# Nanobody designs against amicyanin

The target was amicyanin from Nocardiaceae.

Target sequence: MKALGLLAALSITLAATACSTSTTPAAPAEPAAENQVTVADRMFTPQSLTITAGETVTWVFADRAMAHNVVADDKSFRSELMQSGQFTHTFDTAGTYTYHCTPHPDMTATIIVEP

Starting nanobody, numbered sequentially along the chain: QVQLVESGGGLVQAGGSLRLSCAASGNISSRALMGWYRQTPGSQRELVATIGIFGGEFAGNTNYVDSVKGRFTISGDNAKNTVYLQMSSLKPEDTAVYYCNLLVIRTGRGPNYRYWGQGTQVTVSS

The predicted pose of the binder on its target:
Amino acid sequence: MKALGLLAALSITLAATACSTSTTPAAPAEPAAENQVTVADRMFTPQSLTITAGETVTWVFADRAMAHNVVADDKSFRSELMQSGQFTHTFDTAGTYTYHCTPHPDMTATIIVEP
Amino acid sequence: QVQLVESGGGLVQAGGSLRLSCAASGNISSRALMGWYRQTPGSQRELVATIGIFGGEFAGNTNYVDSVKGRFTISGDNAKNTVYLQMSSLKPEDTAVYYCNLLVIRTGRGPNYRYWGQGTQVTVSS
């Protein structure tokens, strides 16, 4: 009589993956999101931006000399006055959205939202 | 090239405090935003706080997402090129991976650039 030993060599090493932590390089620089507008120097740059419905635009404020805001002409979005910081808005509906800066009414721009 | 190194994450009880640090190696740009984003699995990174950089120094405004106002404070140390996030009155919903971020504002034509750190885990137990 030979006893068959059940060698279930199930080497499922559910090793908690020992992550190598020796050197973690910083991620390389990446372009900022394409849907970004810089707010500085009495300008919105770019002055016209085209996006697809459901996308988010990021306004980046960077003007030490004066504060700006982003105010939709149809009142659908409005930021605080900022010298530095960010403001975001998600455009769910296709259309053309003009906007301006309150203290600088000649400072104007457009978001074109395609279906 | 800039490298961002976060530290100070960990496990903390609700109501507790934690300080995150992010050291930037290399020259900080003359015009930038630096700060913190956070991310939970399955979600996009959420802005937490920023501080403005003008003239290569932490001299701009601080800004916060509403959910952390009054609880978190961002600050910078110009000598060390380091930004700090002091987190107080921590809640379980603050549990996330926190990423340091530098957004470089280009002075000419072309897109702005971002640098990201590797992330540090913050876990708030109830």

All structures and binding effects here were computed rather than measured, and they may be mistaken.

## The strand face and its edges

Arg31Val with Leu103Tyr sent predicted binding sharply downward from the starting design. In CDR1, Arg31 had formed a salt bridge with target Asp41 and a hydrogen bond to the backbone of target Ala62, while Leu103 in CDR3 had rested on target Val60. Valine can make neither polar contact, but the variant had no reliable pose, and either edit could have been responsible.

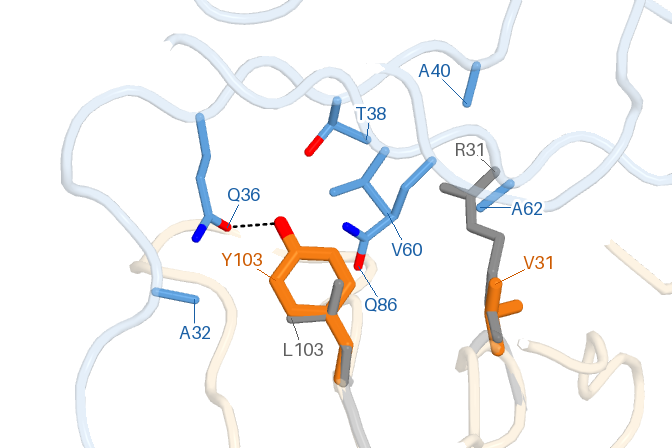
Arg31Val and Leu103Tyr near target Val60 and Ala62, with old side chains gray, new ones orange and target residues blue. Here and below, any dashes link polar atoms that lie close in one sampled model; only those that persist from model to model count as bonds in the text.

Thr107Pro, Arg114Lys and Tyr115Phe, all in CDR3, were together predicted to benefit binding, and all were kept. Pro107 lay against target Ala40, where threonine had made no steady contact. Lys114 retained the backbone hydrogen bond to target Glu30 and added packing from Glu30 to Ala32, while Phe115 extended its contact from target Ala29 to Ala27 and Pro28. Broader nonpolar contact may have helped, though no single edit could be credited.

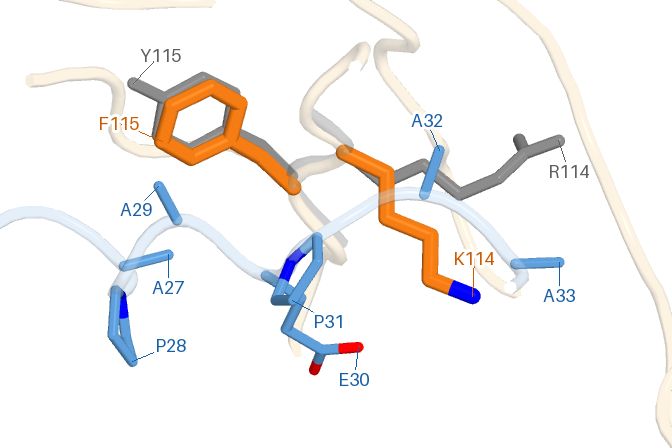
Arg114Lys and Tyr115Phe beside the target stretch from Ala27 to Ala33.

In the predictions, Ala59Pro appeared to compromise binding relative to the best design so far. This CDR2 alanine had only grazed target Arg64, and proline made no steady contact. Farther away, binder Tyr37 lost its hydrogen bond to target Gln86, and binder Leu33 left target Val60. Proline's rigid backbone may have shifted how the binder sat.

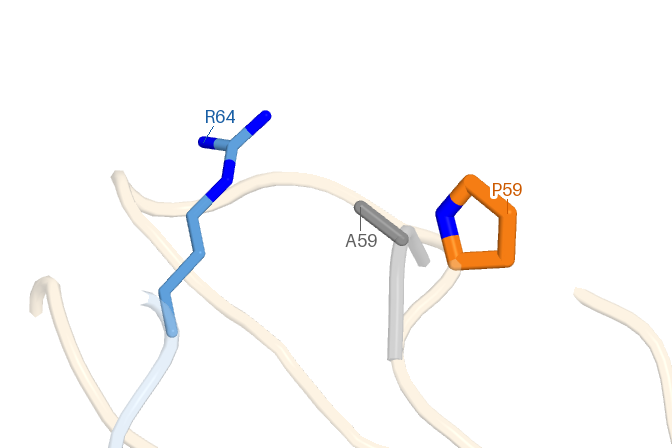
Ala59Pro near target Arg64.

With Leu103Tyr swapped in alone, the design was modelled as a much weaker binder. Leucine's contact with target Val60 gave way to no dependable pose, suggesting that this spot on the strands could not accommodate a larger ring with a polar tip. This edit was enough to account for the first design's result, leaving the effect of Arg31Val unknown.

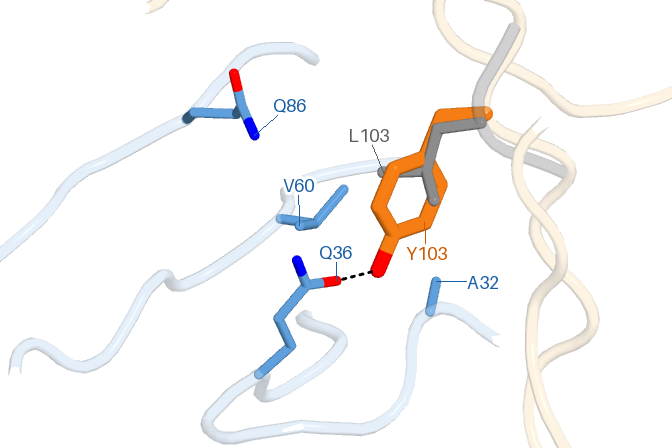
Leu103Tyr among target Gln36, Val60 and Gln86.

The Thr50Ile and Gly110Thr edits enhanced predicted affinity, and both were carried forward. In CDR2, Ile50 settled onto target Gly85, which threonine had only brushed. Glycine leaves a strand's backbone exposed, plausibly suiting a longer nonpolar neighbor. In CDR3, Thr110 reached target Thr45 and Pro46, where glycine had held no steady contact. Binder Asn61 also gained a hydrogen bond to target Gln83, and binder Leu33 shifted toward target Ala62. The two edits' contributions could not be separated.

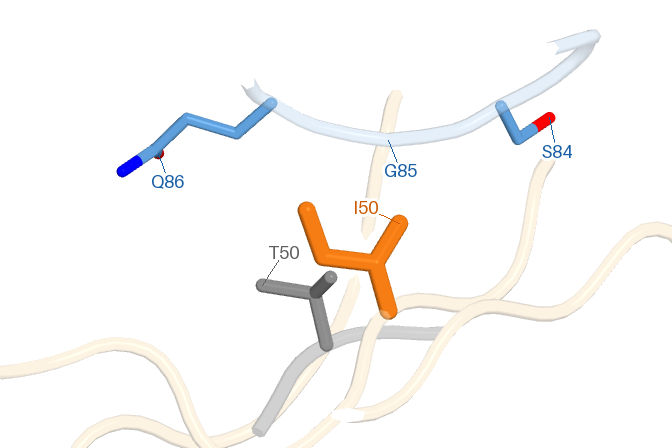
Thr50Ile beside target Ser84, Gly85 and Gln86.

For Phe54Lys with Ala59Trp, both in CDR2, the predicted direction was steeply downward from the best design so far. Phe54 had covered target Ala62, Asp63 and Arg64, and the variant could not be placed with confidence. Losing that ring, putting a positive charge near target Arg64 and adding bulk at binder position 59 were all possible causes.

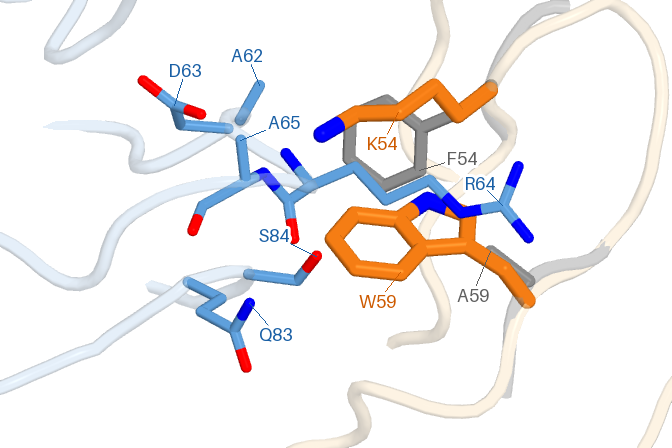
Phe54Lys and Ala59Trp laid onto the earlier design's pose, near target Ala62, Asp63 and Arg64.

## CDR3, CDR2 and the target loops

Tyr113Asn was predicted to be highly detrimental to binding. The CDR3 tyrosine had leaned on target Pro31, whereas asparagine touched target Glu34. Binder Phe115 also lost target Pro28, and binder Val2 lost its backbone hydrogen bond to target Ala27. An aromatic ring pairs well with proline and may have helped hold this target loop against the binder.

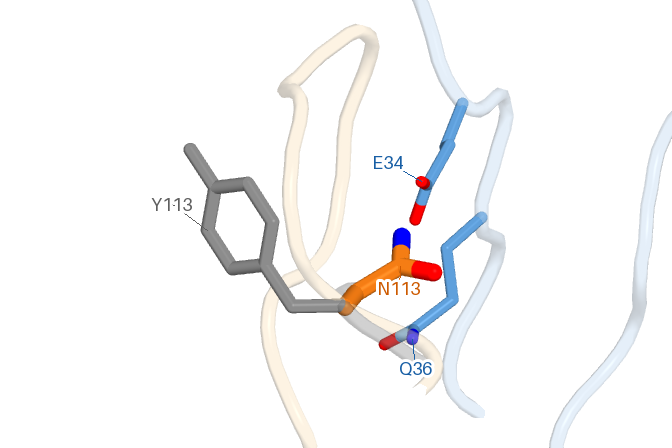
Tyr113Asn near target Glu34 and Gln36, with the old binder laid onto the new pose.

In the modelling, Phe115Tyr appeared to boost binding, so the original tyrosine was restored and kept. Phenylalanine had packed along target Ala27, Pro28 and Ala29, yet tyrosine scarcely reached Pro28, and binder Val2's hydrogen bond to target Ala27 disappeared. These contacts did not explain the gain.

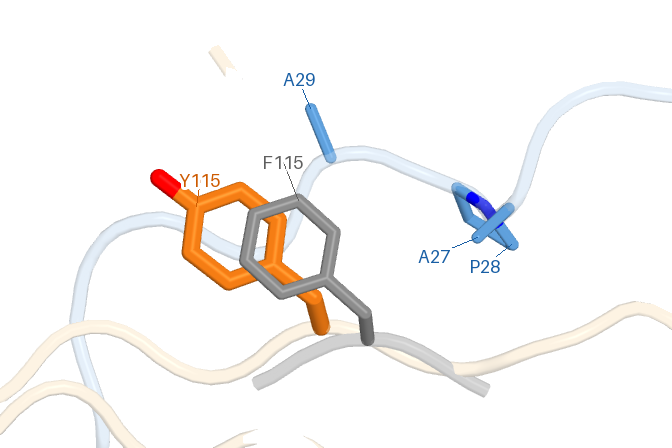
Phe115Tyr beside target Ala27, Pro28 and Ala29.

Swapping in Gly52Glu and Ala59Leu left a far weaker predicted binder. The original CDR2 residues had made only glancing contact, Gly52 with target Ser84 and Ala59 with target Arg64, and the variant had no credible pose. Both edits added bulk, so crowding or a distorted CDR2 was plausible.

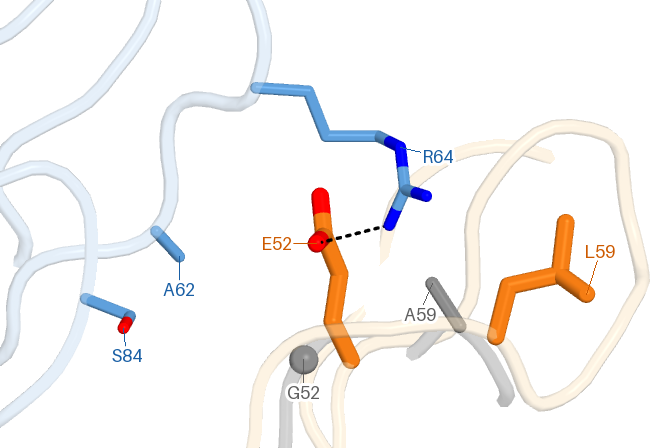
Gly52Glu and Ala59Leu near target Ala62, Arg64 and Ser84.

The CDR3 edits Val104Asn and Lys114Leu raised computed affinity, and this became the best design so far. Neither valine nor asparagine at binder position 104 touched the target steadily. The backbone hydrogen bond from binder position 114 moved from target Glu30 to Pro31, and binder Gln1 gained hydrogen bonds to target Glu30 and the backbone of Pro28. The target loop may have found a better alignment, though either edit could have prompted it.

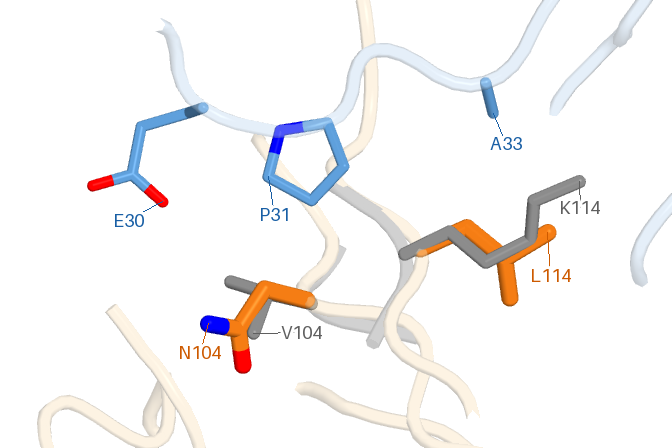
Val104Asn and Lys114Leu with target Glu30, Pro31 and Ala33.

Leu114Phe moved predicted binding sharply downward. Phenylalanine kept the backbone hydrogen bond to target Pro31 and added packing on target Pro31, Ala32 and Ala33. The contacts offered no explanation for the drop, and showed that touching more of this loop did not guarantee a better prediction.

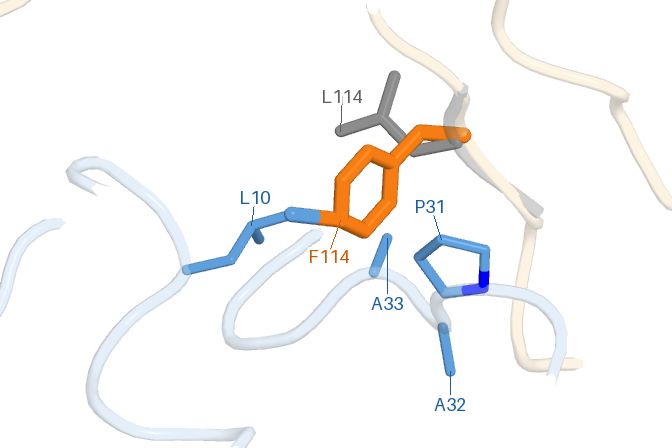
Leu114Phe near target Pro31, Ala32 and Ala33, with the old binder laid onto the new pose.

Tyr113Glu with Leu114Arg was likely, by the predictions, to be detrimental relative to the best design so far. Tyr113 had by then packed on target Glu30 and Ala32, but glutamate hardly met the like-charged Glu30. Arg114 formed a salt bridge with target Glu34 in place of the backbone bond to Pro31, and binder Gln1 lost both hydrogen bonds. The salt bridge seemingly could not offset these losses.

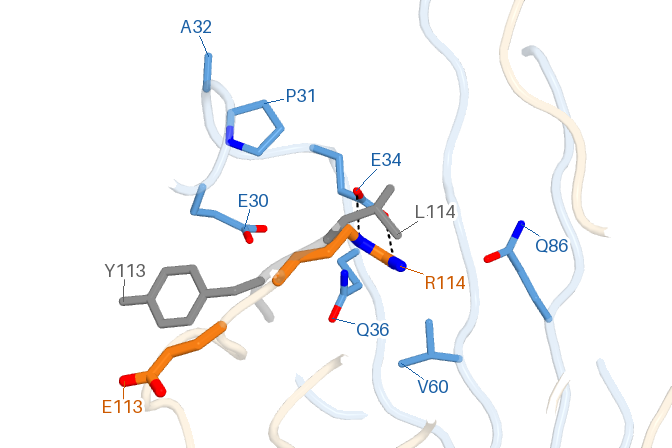
Tyr113Glu and Leu114Arg near target Glu30, Pro31, Ala32 and Glu34.

## Contacts around target Ala62, Thr38 and Pro46

As modelled, Ile105Leu appeared neutral, and isoleucine stayed. Both CDR3 side chains packed on target Ala62, suggesting that this small nonpolar surface tolerated either branching pattern.

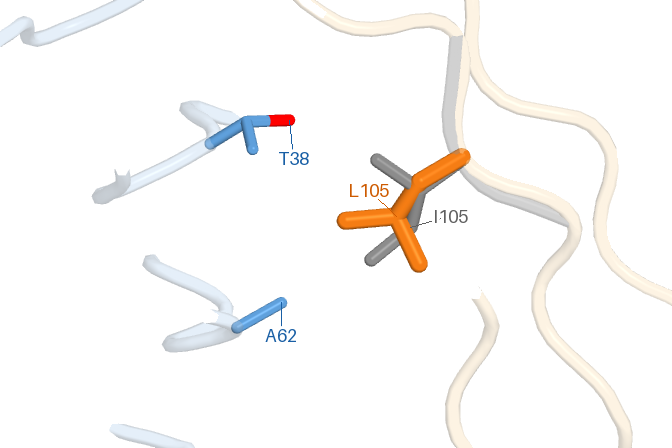
Ile105Leu beside target Thr38 and Ala62.

With Ile105Pro and Tyr115Asp swapped in, the design was expected to bind far more weakly. Ile105 had covered target Ala62, and Tyr115 had come to hydrogen-bond with target Glu30 and lie against Pro31. No trustworthy pose emerged. Proline may have distorted CDR3, or aspartate may have been repelled by target Glu30.

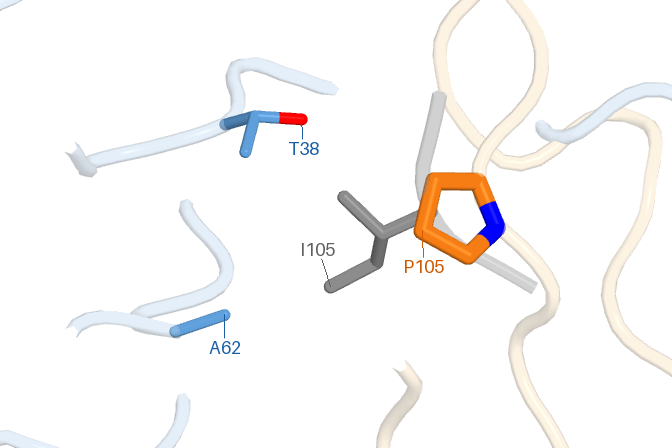
Ile105Pro laid onto the earlier design's pose, near target Thr38 and Ala62.

The Asn112Leu and Tyr115His edits greatly reduced predicted affinity. Asn112 had tied CDR3 to the target through a backbone hydrogen bond with Ala33 and further hydrogen bonds with Gln36 and Thr38. Leucine's side chain cannot hydrogen-bond, and histidine has less reach than tyrosine toward target Glu30. With no reliable pose, neither edit could be singled out.

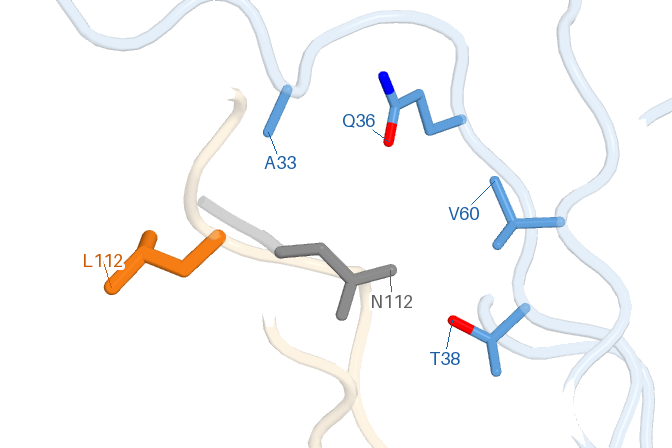
Asn112Leu among target Ala33, Gln36, Thr38 and Val60.

For Arg31Met with Phe54Ser, predicted binding fell far below that of the best design so far, and the pose became uncertain. Methionine lacked the charge for Arg31's salt bridge to target Asp41, and serine was too small to replace Phe54's cover of target Ala62, Asp63 and Arg64. Either loss might have been decisive.

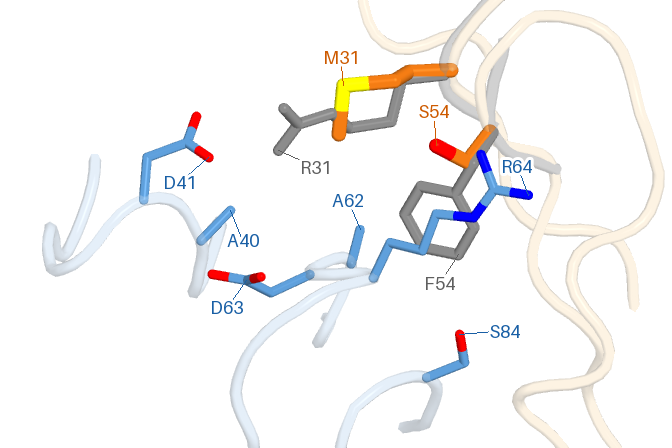
Arg31Met and Phe54Ser laid onto the earlier design's pose, near target Asp41, Ala62, Asp63 and Arg64.

Thr110Val, Pro111Leu and Leu114Glu were together predicted to be detrimental. Val110 kept target Pro46 but lost Thr45, Leu111 touched target Ala32 as proline had, and Glu114 retained the backbone bond to target Pro31. Binder Gln1 lost its bond to target Pro28. Reduced packing, a looser CDR3 or added negative charge beside an acidic target loop could each have contributed.

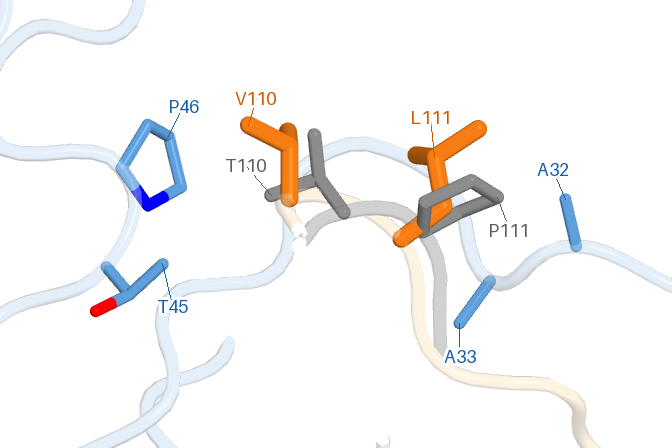
Thr110Val and Pro111Leu near target Ala32, Ala33, Thr45 and Pro46.

## What the target favored

The best design overall was the one that introduced Val104Asn and Lys114Leu. It differed from the start by Thr50Ile, Val104Asn, Thr107Pro, Gly110Thr and Arg114Leu, and was predicted to bind far better, with a confidently modelled interface.

Its sequence: QVQLVESGGGLVQAGGSLRLSCAASGNISSRALMGWYRQTPGSQRELVAIIGIFGGEFAGNTNYVDSVKGRFTISGDNAKNTVYLQMSSLKPEDTAVYYCNLLNIRPGRTPNYLYWGQGTQVTVSS

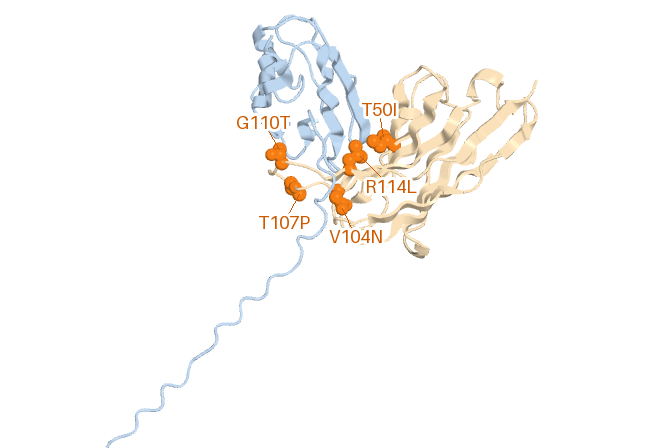
The final complex, with the target pale blue, the binder pale orange and side chains that differ from the start as orange spheres.

On the target's strands, the predictions favored aliphatic binder side chains: Leu103 on Val60, isoleucine or leucine at 105 on Ala62, and probably Ile50 on Gly85. Along the target loop from Pro28 to Ala33, they favored an aromatic ring at binder position 113, tyrosine over phenylalanine at 115, and leucine over phenylalanine at 114, whose backbone bonded to target Pro31.

The favored designs also kept the binder's positively charged Arg31 against target Asp41, aromatic Phe54 over target Ala62 to Arg64, and polar Asn112 between target Gln36 and Thr38. Thr110 on target Thr45 and Pro46 arrived with a predicted gain. These four binder positions were only edited alongside others, so their individual importance remained an inference.

The predictions argued most directly against tyrosine at binder position 103, phenylalanine at 114, asparagine at 113 and proline at 59. With less certainty, they also disfavored bulk at binder positions 52 and 59, and acidic side chains at 113 to 115, near target Glu30.